Interviewer: The target is a DUF1858 domain-containing protein from Bacillota: MHKKIDLDDSVYKLCTLHPELKAVMKDAGFQNITKPGMLETAGRIMTIPKGARMMQIEWNHVLDILKAHGFDPVWKGEKQ

The starting antibody Fv, numbered sequentially along each chain, is: VH: QITLKESGPTLVKPTQTLTLTCTVSGFSTDEYAVHWIRQPPGKALEWLGVIIGDRIKVYNAAFMSRLTITKDNSKNQVVLTMNNMDPVDTATYYCARDLLSGWDFDYWGQGTLVTVSS VL: DIQMTQSPSSLSASVGDRVTITCKASQDIHIWVAWYQQKPGKAPKLLIYDASNRARGVPDRFSGSGYGTDFTFTISSLQPEDIATYFCQQDKAFPLTFGQGTKLEIK

A model of the two together, with the target as the first chain:
């Protein structure tokens, strides 16, 4: 069973709901996510799609890593 | 209810430092990032930079040597400082709030025209 | 930096016409394009984000499409209040960059 994660949620919220996601995101190339205090500050403003673009991580690479680690990324809220 | 407003000088002499303040209302600078964007007369918009949280600052490389963006959460203000102004820096300066879903801007300030001349 | 090239630079059309404006990105930007309306002396107004999603409160006559490098913005039935400059923006990569704009006039 894959765990659904809403791509419209902040990185902070997603990592609170799924503590293992932090390590998965670092493996995907989100190098700053493990710096002390980063998740609770910038992570409240950031979403995975925005972070991937800021960090110049290819979107399909992010999707592949998330799916390989048992996550099911979905779009909600913005699709009305 | 959601507003951004730019304030500061409208006339600056060459070599002087420009300081503009964006005061926001209806949202927190802890929940949304605020960007600075300018538009020279008759030209395309130019993105200057953004401050994300307290510690991440991203600047357009074309302006990076002269540009500082800071914020004061207690006043809900984001401040642009640009050193060594030149007449080519004459533009309308905007602050804008991005979407949580992307780096595009759903709310803009009214803009302030800054003229750089002798 | 990613360049956004708009076509045409200006356009005259009649009320009720279908208007089409294009943007070409200098590299693949997936769907990461937004479209803005700007009236003289005013700040830009977001119309379309993520290539095809209308922003809140934007009339149905405004639409967008595209993927990769080629993007289209359409006004299905031009209204008098649609006189403005329209421009695209990529939000794939920093620095964020904008098209030079298309000035739309009513003839």
């Amino acid at each position: 069973m894959h765990k659904k994660i809403d791509l419209d949620d902040s990185v902070y919220k997603l990592c609170t709901l799924h503590p293992e996601l932090k390590a998965v995101m670092k493996d995907a190339g989100f190098q700053n996510i493990t710096k002390p205090g980063m998740l609770e500050t910038a992570g409240r403003i950031m979403t995975i799609p925005k972070g991937a673009r800021m960090m110049q991580i290819e979107w399909n690479h992010v999707l592949d890593i998330l799916k390989a680690h048992g996550f099911d990324p979905v779009w909600k809220g913005e699709k009305q | 209810q959601i507003t951004l407003k730019e304030s500061g000088p409208t006339l600056v002499k060459p070599t002087q430092t420009l300081t503009l303040t964006c005061t926001v209302s209806g949202f927190s600078t802890d929940e949304y990032a605020v960007h600075w964007i300018r538009q020279p007369p008759g030209k395309a918009l130019e993105w200057l930079g953004v401050i994300i949280g307290d510690r991440i600052k991203v600047y357009n490389a074309a302006f990076m040597s002269r540009l500082t963006i800071t914020k004061d959460n207690s006043k809900n203000q984001v401040v642009l400082t640009m050193n060594n102004m030149d007449p080519v820096d004459t533009a309308t300066y905007y602050c804008a709030r991005d979407l949580l879903s992307g780096w595009d801007f759903d709310y803009w300030g009214q803009g302030t025209l800054v003229t750089v001349s002798s | 930096d990613i360049q956004m090239t708009q076509s045409p630079s200006s356009l005259s059309a009649s009320v009720g016409d279908r208007v089409t404006i294009t943007c070409k990105a200098s590299q693949d930007i997936h769907i990461w394009v937004a479209w803005y309306q700007q009236k003289p002396g005013k700040a830009p107004k977001l119309l379309i984000y993520d290539a095809s999603n209308r922003a809140r409160g934007v009339p149905d006559r405004f639409s967008g499409s595209g993927y990769g490098t080629d993007f289209t913005f359409t006004i299905s039935s031009l209204q008098p209040e649609d006189i403005a400059t329209y421009f695209c923006q990529q939000d794939k990569a920093f620095p964020l960059t904008f098209g030079q704009g298309t000035k739309l006039e009513i003839k």

Where do they meet?

Designer: Around target helix residues M38, A42, I45, K50, R53 and M54, plus loop residues including M46 and T47. All structures and outcomes here are computed predictions, not laboratory measurements.

Interviewer: Each candidate modifies the incumbent, the best design so far. What about heavy-chain A33→Y in CDR-H1, where alanine grazes target I45?

Designer: It is strongly disfavored by the calculation. No reliable complex emerges, perhaps because the ring lacks room.

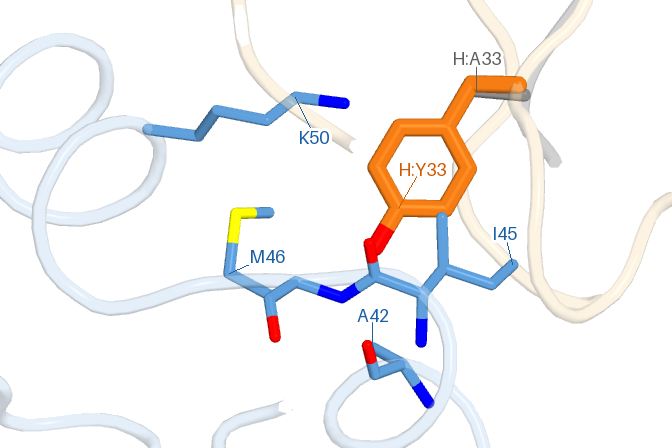
Heavy-chain A33→Y overlaid on the incumbent's pose, with the old side chain gray, the new orange, and target A42, I45, M46 and K50 blue. These views use one predicted model apiece and draw its polar contacts as dashes; the discussion ignores those that don't recur across predictions.

Interviewer: Heavy-chain W103→L? This CDR-H3 tryptophan lies against target M46, K50 and M54 and hydrogen-bonds to K50's backbone.

Designer: Predicted binding is far weaker, with no dependable pose. Leucine probably cannot replace the broad ring and its hydrogen-bond donor.

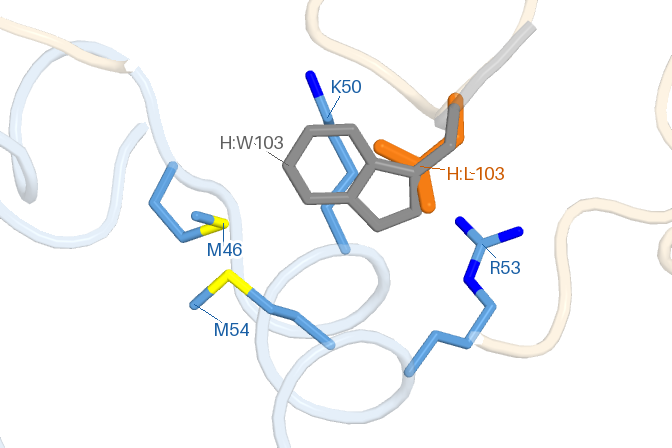
Heavy-chain W103→L overlaid near target M46, K50, R53 and M54.

Interviewer: Heavy-chain L99→D, where the CDR-H3 backbone hydrogen-bonds to target K50?

Designer: It is expected to reduce affinity sharply. The pose is uncertain; a carboxylate may be costly to bury here.

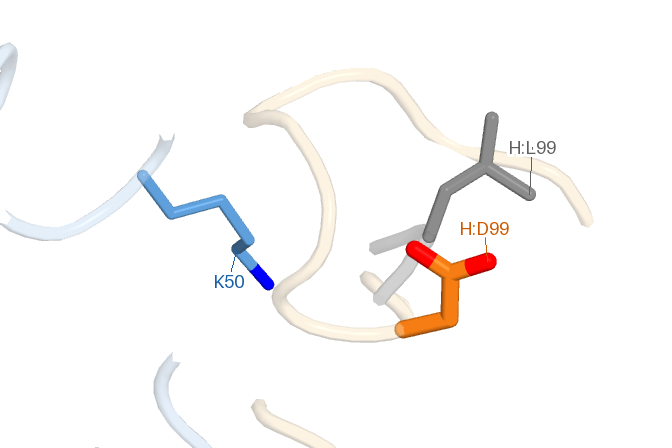
Heavy-chain L99→D overlaid near target K50.

Interviewer: Heavy-chain T29→L, at a CDR-H1 position that brushes target I45?

Designer: It is predicted to be beneficial and becomes the incumbent. Leucine also only brushes I45, so the contacts don't explain the gain.

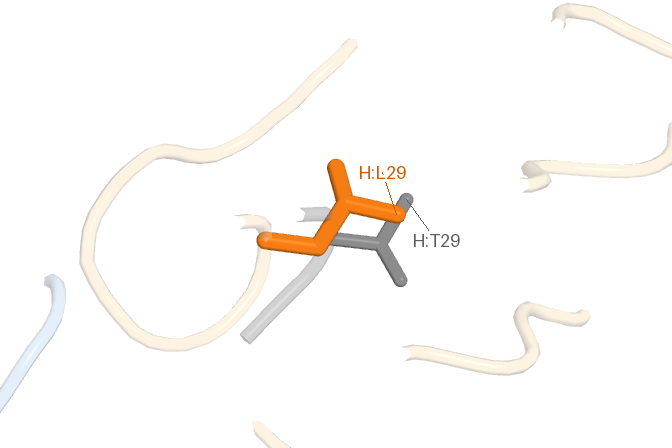
Heavy-chain T29→L, with no target residue close enough to draw.

Interviewer: Heavy-chain D98→Y? This CDR-H3 aspartate forms a salt bridge with target K50.

Designer: The calculation heavily disfavors it and finds no convincing pose. Losing the charge pair is a likely cause, as is the added bulk.

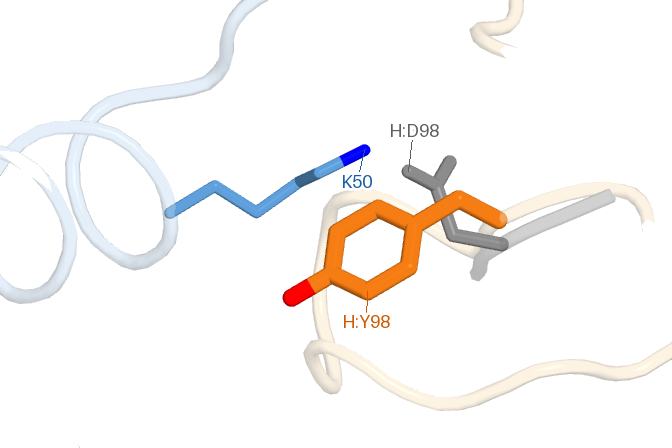
Heavy-chain D98→Y overlaid near target K50.

Interviewer: Light-chain K92→Y in CDR-L3, where lysine just reaches target R53?

Designer: Predicted binding is weaker. Tyrosine rests against target P36, a contact that doesn't itself explain the loss.

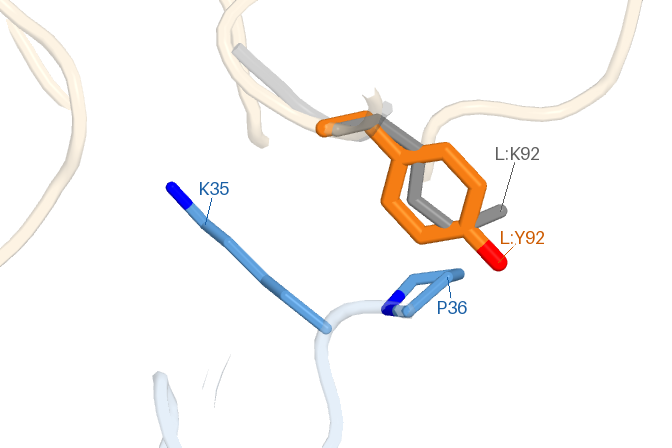
Light-chain K92→Y in the new pose, near target K35 and P36.

Interviewer: And light-chain D91→M, replacing the salt-bridge partner of target R53?

Designer: That is predicted to diminish binding greatly. The antibody sits differently, with the methionine's backbone hydrogen-bonding to target K35. The salt bridge may therefore help set the orientation.

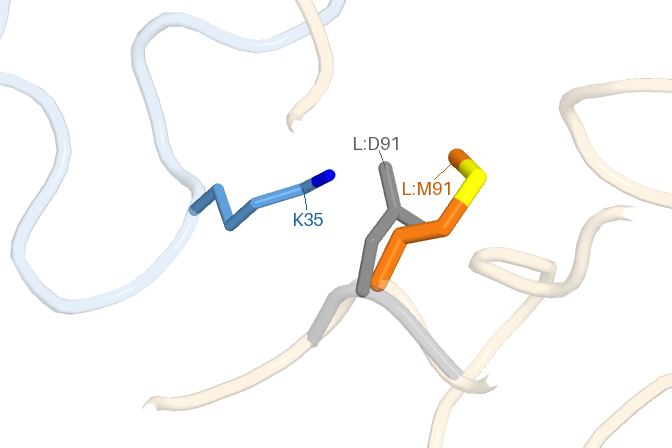
Light-chain D91→M in the new pose, near target K35.

Interviewer: Heavy-chain D30→Q/G102→E? The CDR-H1 aspartate skims target T41, R44 and I45, and the CDR-H3 glycine skims K50 and R53.

Designer: The pair is predicted to be highly deleterious, leaving no trustworthy pose. Glutamate might crowd the loop, but neither change is isolated.

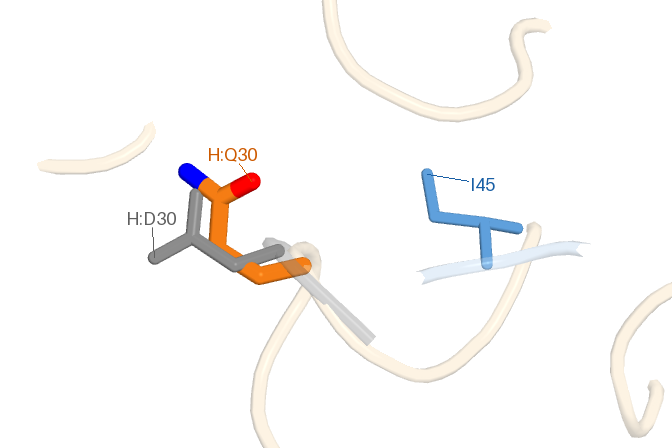
Heavy-chain D30→Q overlaid near target I45.

Interviewer: Heavy-chain L99→R, at the leucine whose backbone bonds to target K50?

Designer: It is expected to enhance affinity and is carried forward. The backbone bond persists. Heavy-chain S101 gains hydrogen bonds to target D8 and the L7 backbone, while target K79 meets heavy-chain L100 instead of light-chain Y49. With target E78 nearby, positive charge may suit this position, which would also fit aspartate's result.

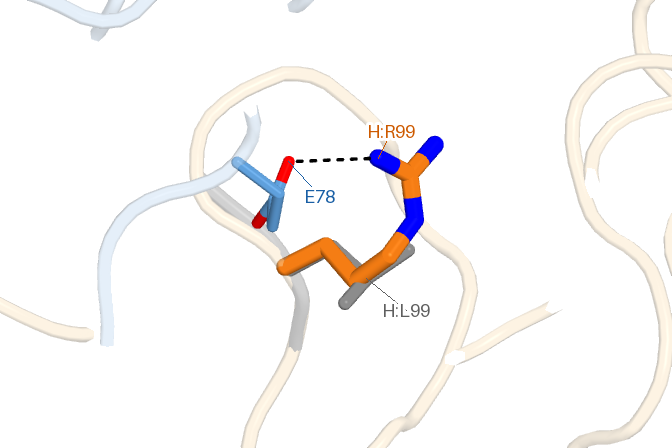
Heavy-chain L99→R near target E78.

Interviewer: Heavy-chain G53→T/light-chain A93→K? The CDR-H2 glycine grazes target T41, A42 and I45; the CDR-L3 alanine has no consistent contact.

Designer: Predicted binding is stronger, and both join the incumbent. Threonine settles against T41 and A42, and lysine against target Q56. Heavy-chain I52 reaches target M54, and the light-chain K92 backbone bonds to Q56, although heavy-chain D54 and R55 release target T41 and P36, respectively. Added packing plausibly helps, but the credit can't be divided.

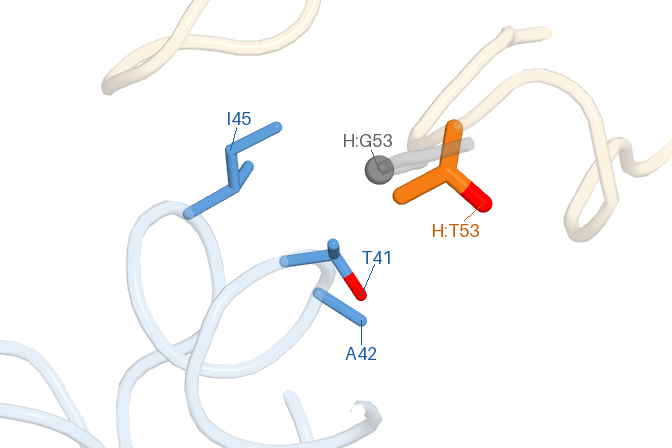
Heavy-chain G53→T near target T41, A42 and I45.

Interviewer: Heavy-chain Y32→F, where the CDR-H1 tyrosine has only glancing contact with target I45?

Designer: It is predicted to be neutral, so the incumbent stays. Phenylalanine meets target Q80, perhaps offsetting lost contacts with target E78, including a salt bridge from heavy-chain R99 and a backbone hydrogen bond from heavy-chain L100.

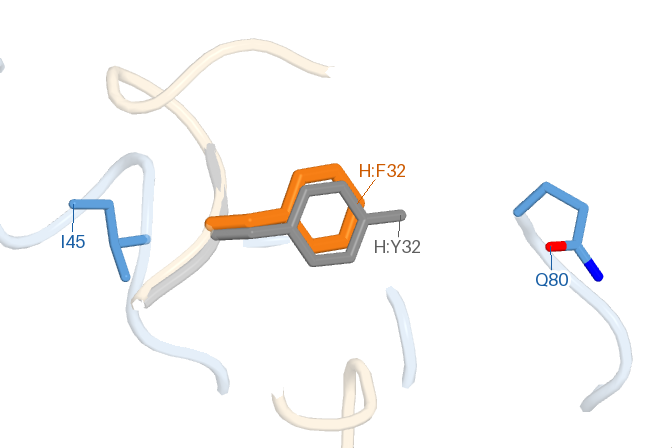
Heavy-chain Y32→F near target I45 and Q80.

Interviewer: Heavy-chain W103→Q, at the tryptophan spanning target M46, K50 and M54?

Designer: Expected affinity falls steeply. Of those residues, glutamine touches only K50, without the hydrogen bond, and heavy-chain R99 and L100 lose bonds to target E78. Together with leucine's result, this suggests the large ring matters.

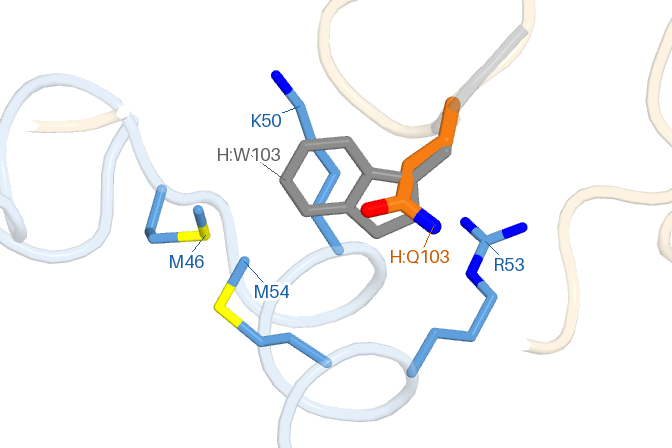
Heavy-chain W103→Q near target M46, K50, R53 and M54.

Interviewer: Heavy-chain S101→H/light-chain K93→Y? The serine hydrogen-bonds with target L7, D8 and R53 and nestles against P49 and W75; the lysine contacts Q56.

Designer: This candidate is disfavored by the calculation. Tyrosine keeps Q56, while histidine keeps D8, R53 and W75 but loses L7 and P49. Histidine may be too large, though either change could be responsible.

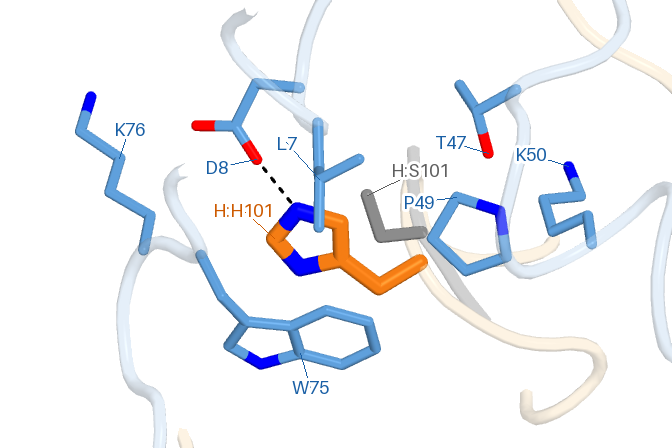
Heavy-chain S101→H near target L7, D8, P49 and W75.

Interviewer: Heavy-chain L100→I? The leucine leans on target D8 and E78, and its backbone bonds to T47 and E78.

Designer: Predicted binding is about the same, so leucine stays. Isoleucine holds D8 and T47 but not E78, suggesting that this position's E78 contacts are dispensable.

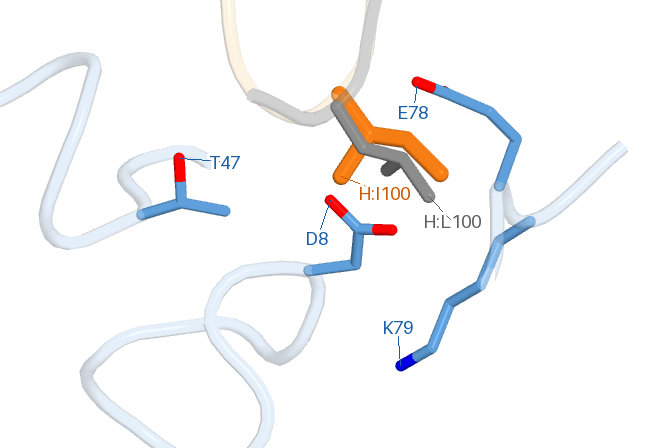
Heavy-chain L100→I near target D8, T47, E78 and K79.

Interviewer: Heavy-chain S101→D/light-chain W32→Y? That serine bonds to target L7, D8 and R53, and the CDR-L1 tryptophan covers target R53 and W59.

Designer: Together they are expected to reduce affinity. Aspartate keeps the backbone bond to R53 but loses L7 and sits beside the similarly charged D8. Tyrosine retains only R53. Heavy-chain R55 regains target P36, while heavy-chain I52 and R99 lose target M54 and E78. Both repulsion and the smaller ring could contribute.

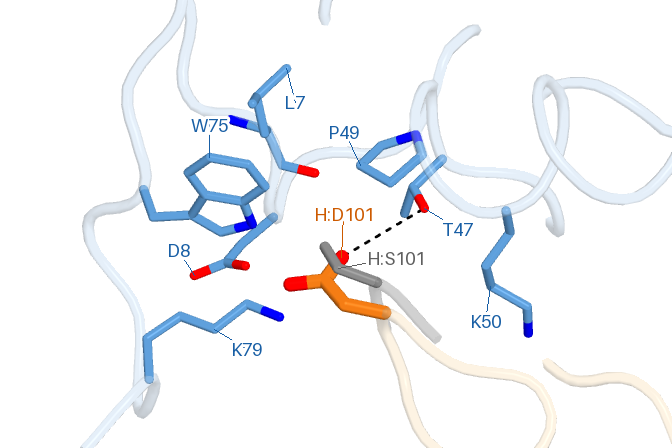
Heavy-chain S101→D near target L7, D8, P49 and W75.

Interviewer: Heavy-chain G102→T/light-chain W32→F, changing the glycine that skims target K50 and R53 and the tryptophan over R53 and W59?

Designer: Predicted binding is much weaker, and no credible complex forms. Both candidates replacing this glycine fare badly, hinting at tight space, but each carries a second change.

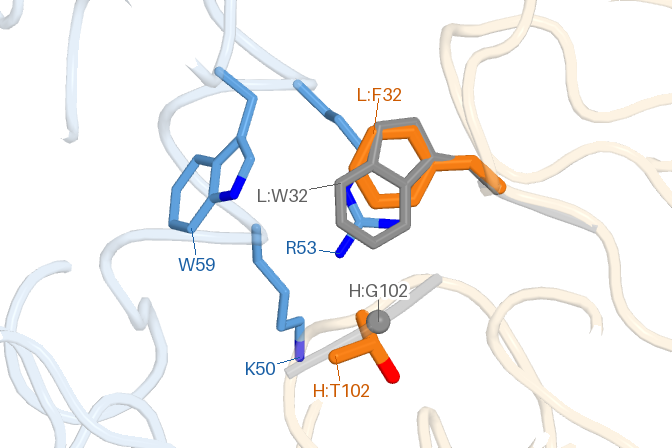
Heavy-chain G102→T/light-chain W32→F overlaid near target K50, R53 and W59.

Interviewer: Light-chain Y49→F, at a framework tyrosine now just brushing target E78?

Designer: The calculation has no real preference, and the incumbent stands. Phenylalanine makes no lasting target contact, so the hydroxyl seems to add little.

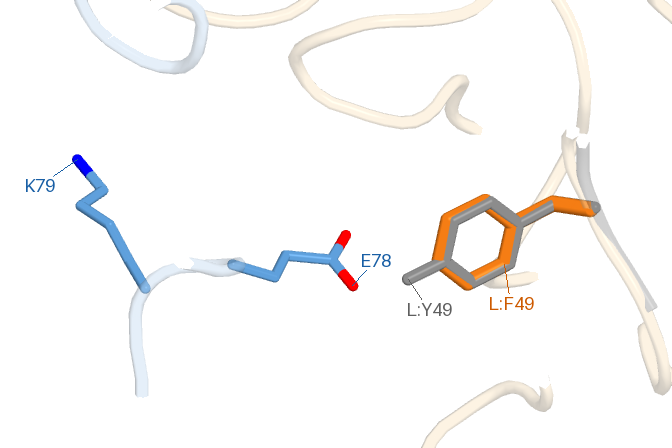
Light-chain Y49→F near target E78 and K79.

Interviewer: Heavy-chain Y32→V/R99→Y? The tyrosine grazes target I45; the arginine pairs with target E78 and bonds to K50 through its own backbone.

Designer: The combination is predicted to be severely deleterious, with no reliable pose. Salt-bridge loss alone seems insufficient, since the neutral Y32→F candidate loses it too. Altered loop packing from either change is possible.

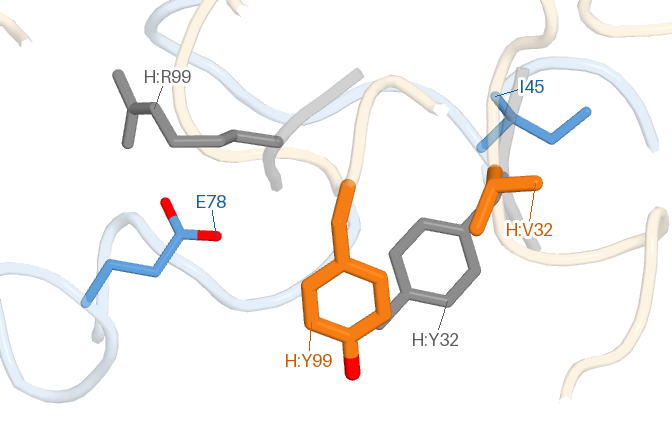
Heavy-chain Y32→V/R99→Y overlaid near target I45 and E78.

Interviewer: Which candidate ranks highest overall?

Designer: The one carrying heavy-chain T29→L/G53→T/L99→R and light-chain A93→K. Its interface is confidently modelled, and its predicted binding is far stronger than the starting design's: VH: QITLKESGPTLVKPTQTLTLTCTVSGFSLDEYAVHWIRQPPGKALEWLGVIITDRIKVYNAAFMSRLTITKDNSKNQVVLTMNNMDPVDTATYYCARDRLSGWDFDYWGQGTLVTVSS VL: DIQMTQSPSSLSASVGDRVTITCKASQDIHIWVAWYQQKPGKAPKLLIYDASNRARGVPDRFSGSGYGTDFTFTISSLQPEDIATYFCQQDKKFPLTFGQGTKLEIK

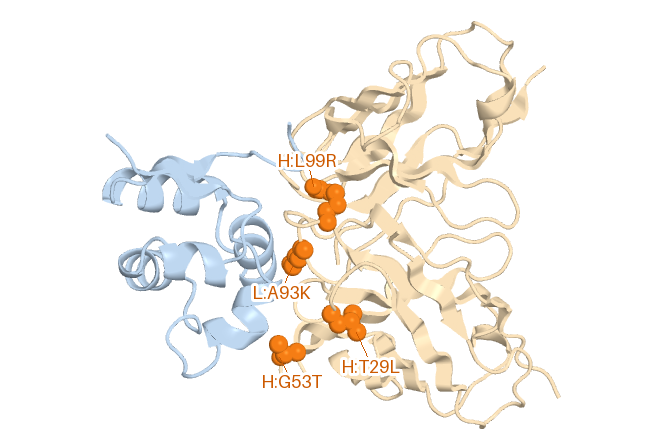
The whole final complex, with the target pale blue, the binder pale orange and side chains differing from the start as orange spheres.

Interviewer: What does this target want from a binder?

Designer: The predictions favor aspartates at heavy-chain 98 and light-chain 91, pairing with target K50 and R53, and tryptophan at heavy-chain 103 across M46, K50 and M54. Heavy-chain I52 and I56 and light-chain F94 supply further hydrophobic contact, though none is varied.

They also favor heavy-chain L29 and R99, and heavy-chain T53 together with light-chain K93. Paired changes suggest, less firmly, keeping heavy-chain S101 small and uncharged, heavy-chain 102 as glycine and light-chain 32 as tryptophan. Conservative swaps appear tolerated at heavy-chain 32 and 100 and light-chain 49.

The predictions argue against tyrosine at heavy-chain 33 or light-chain 92, negative charge at heavy-chain 99, shrinking heavy-chain W103, and removing the salt bridge to either target K50 or R53.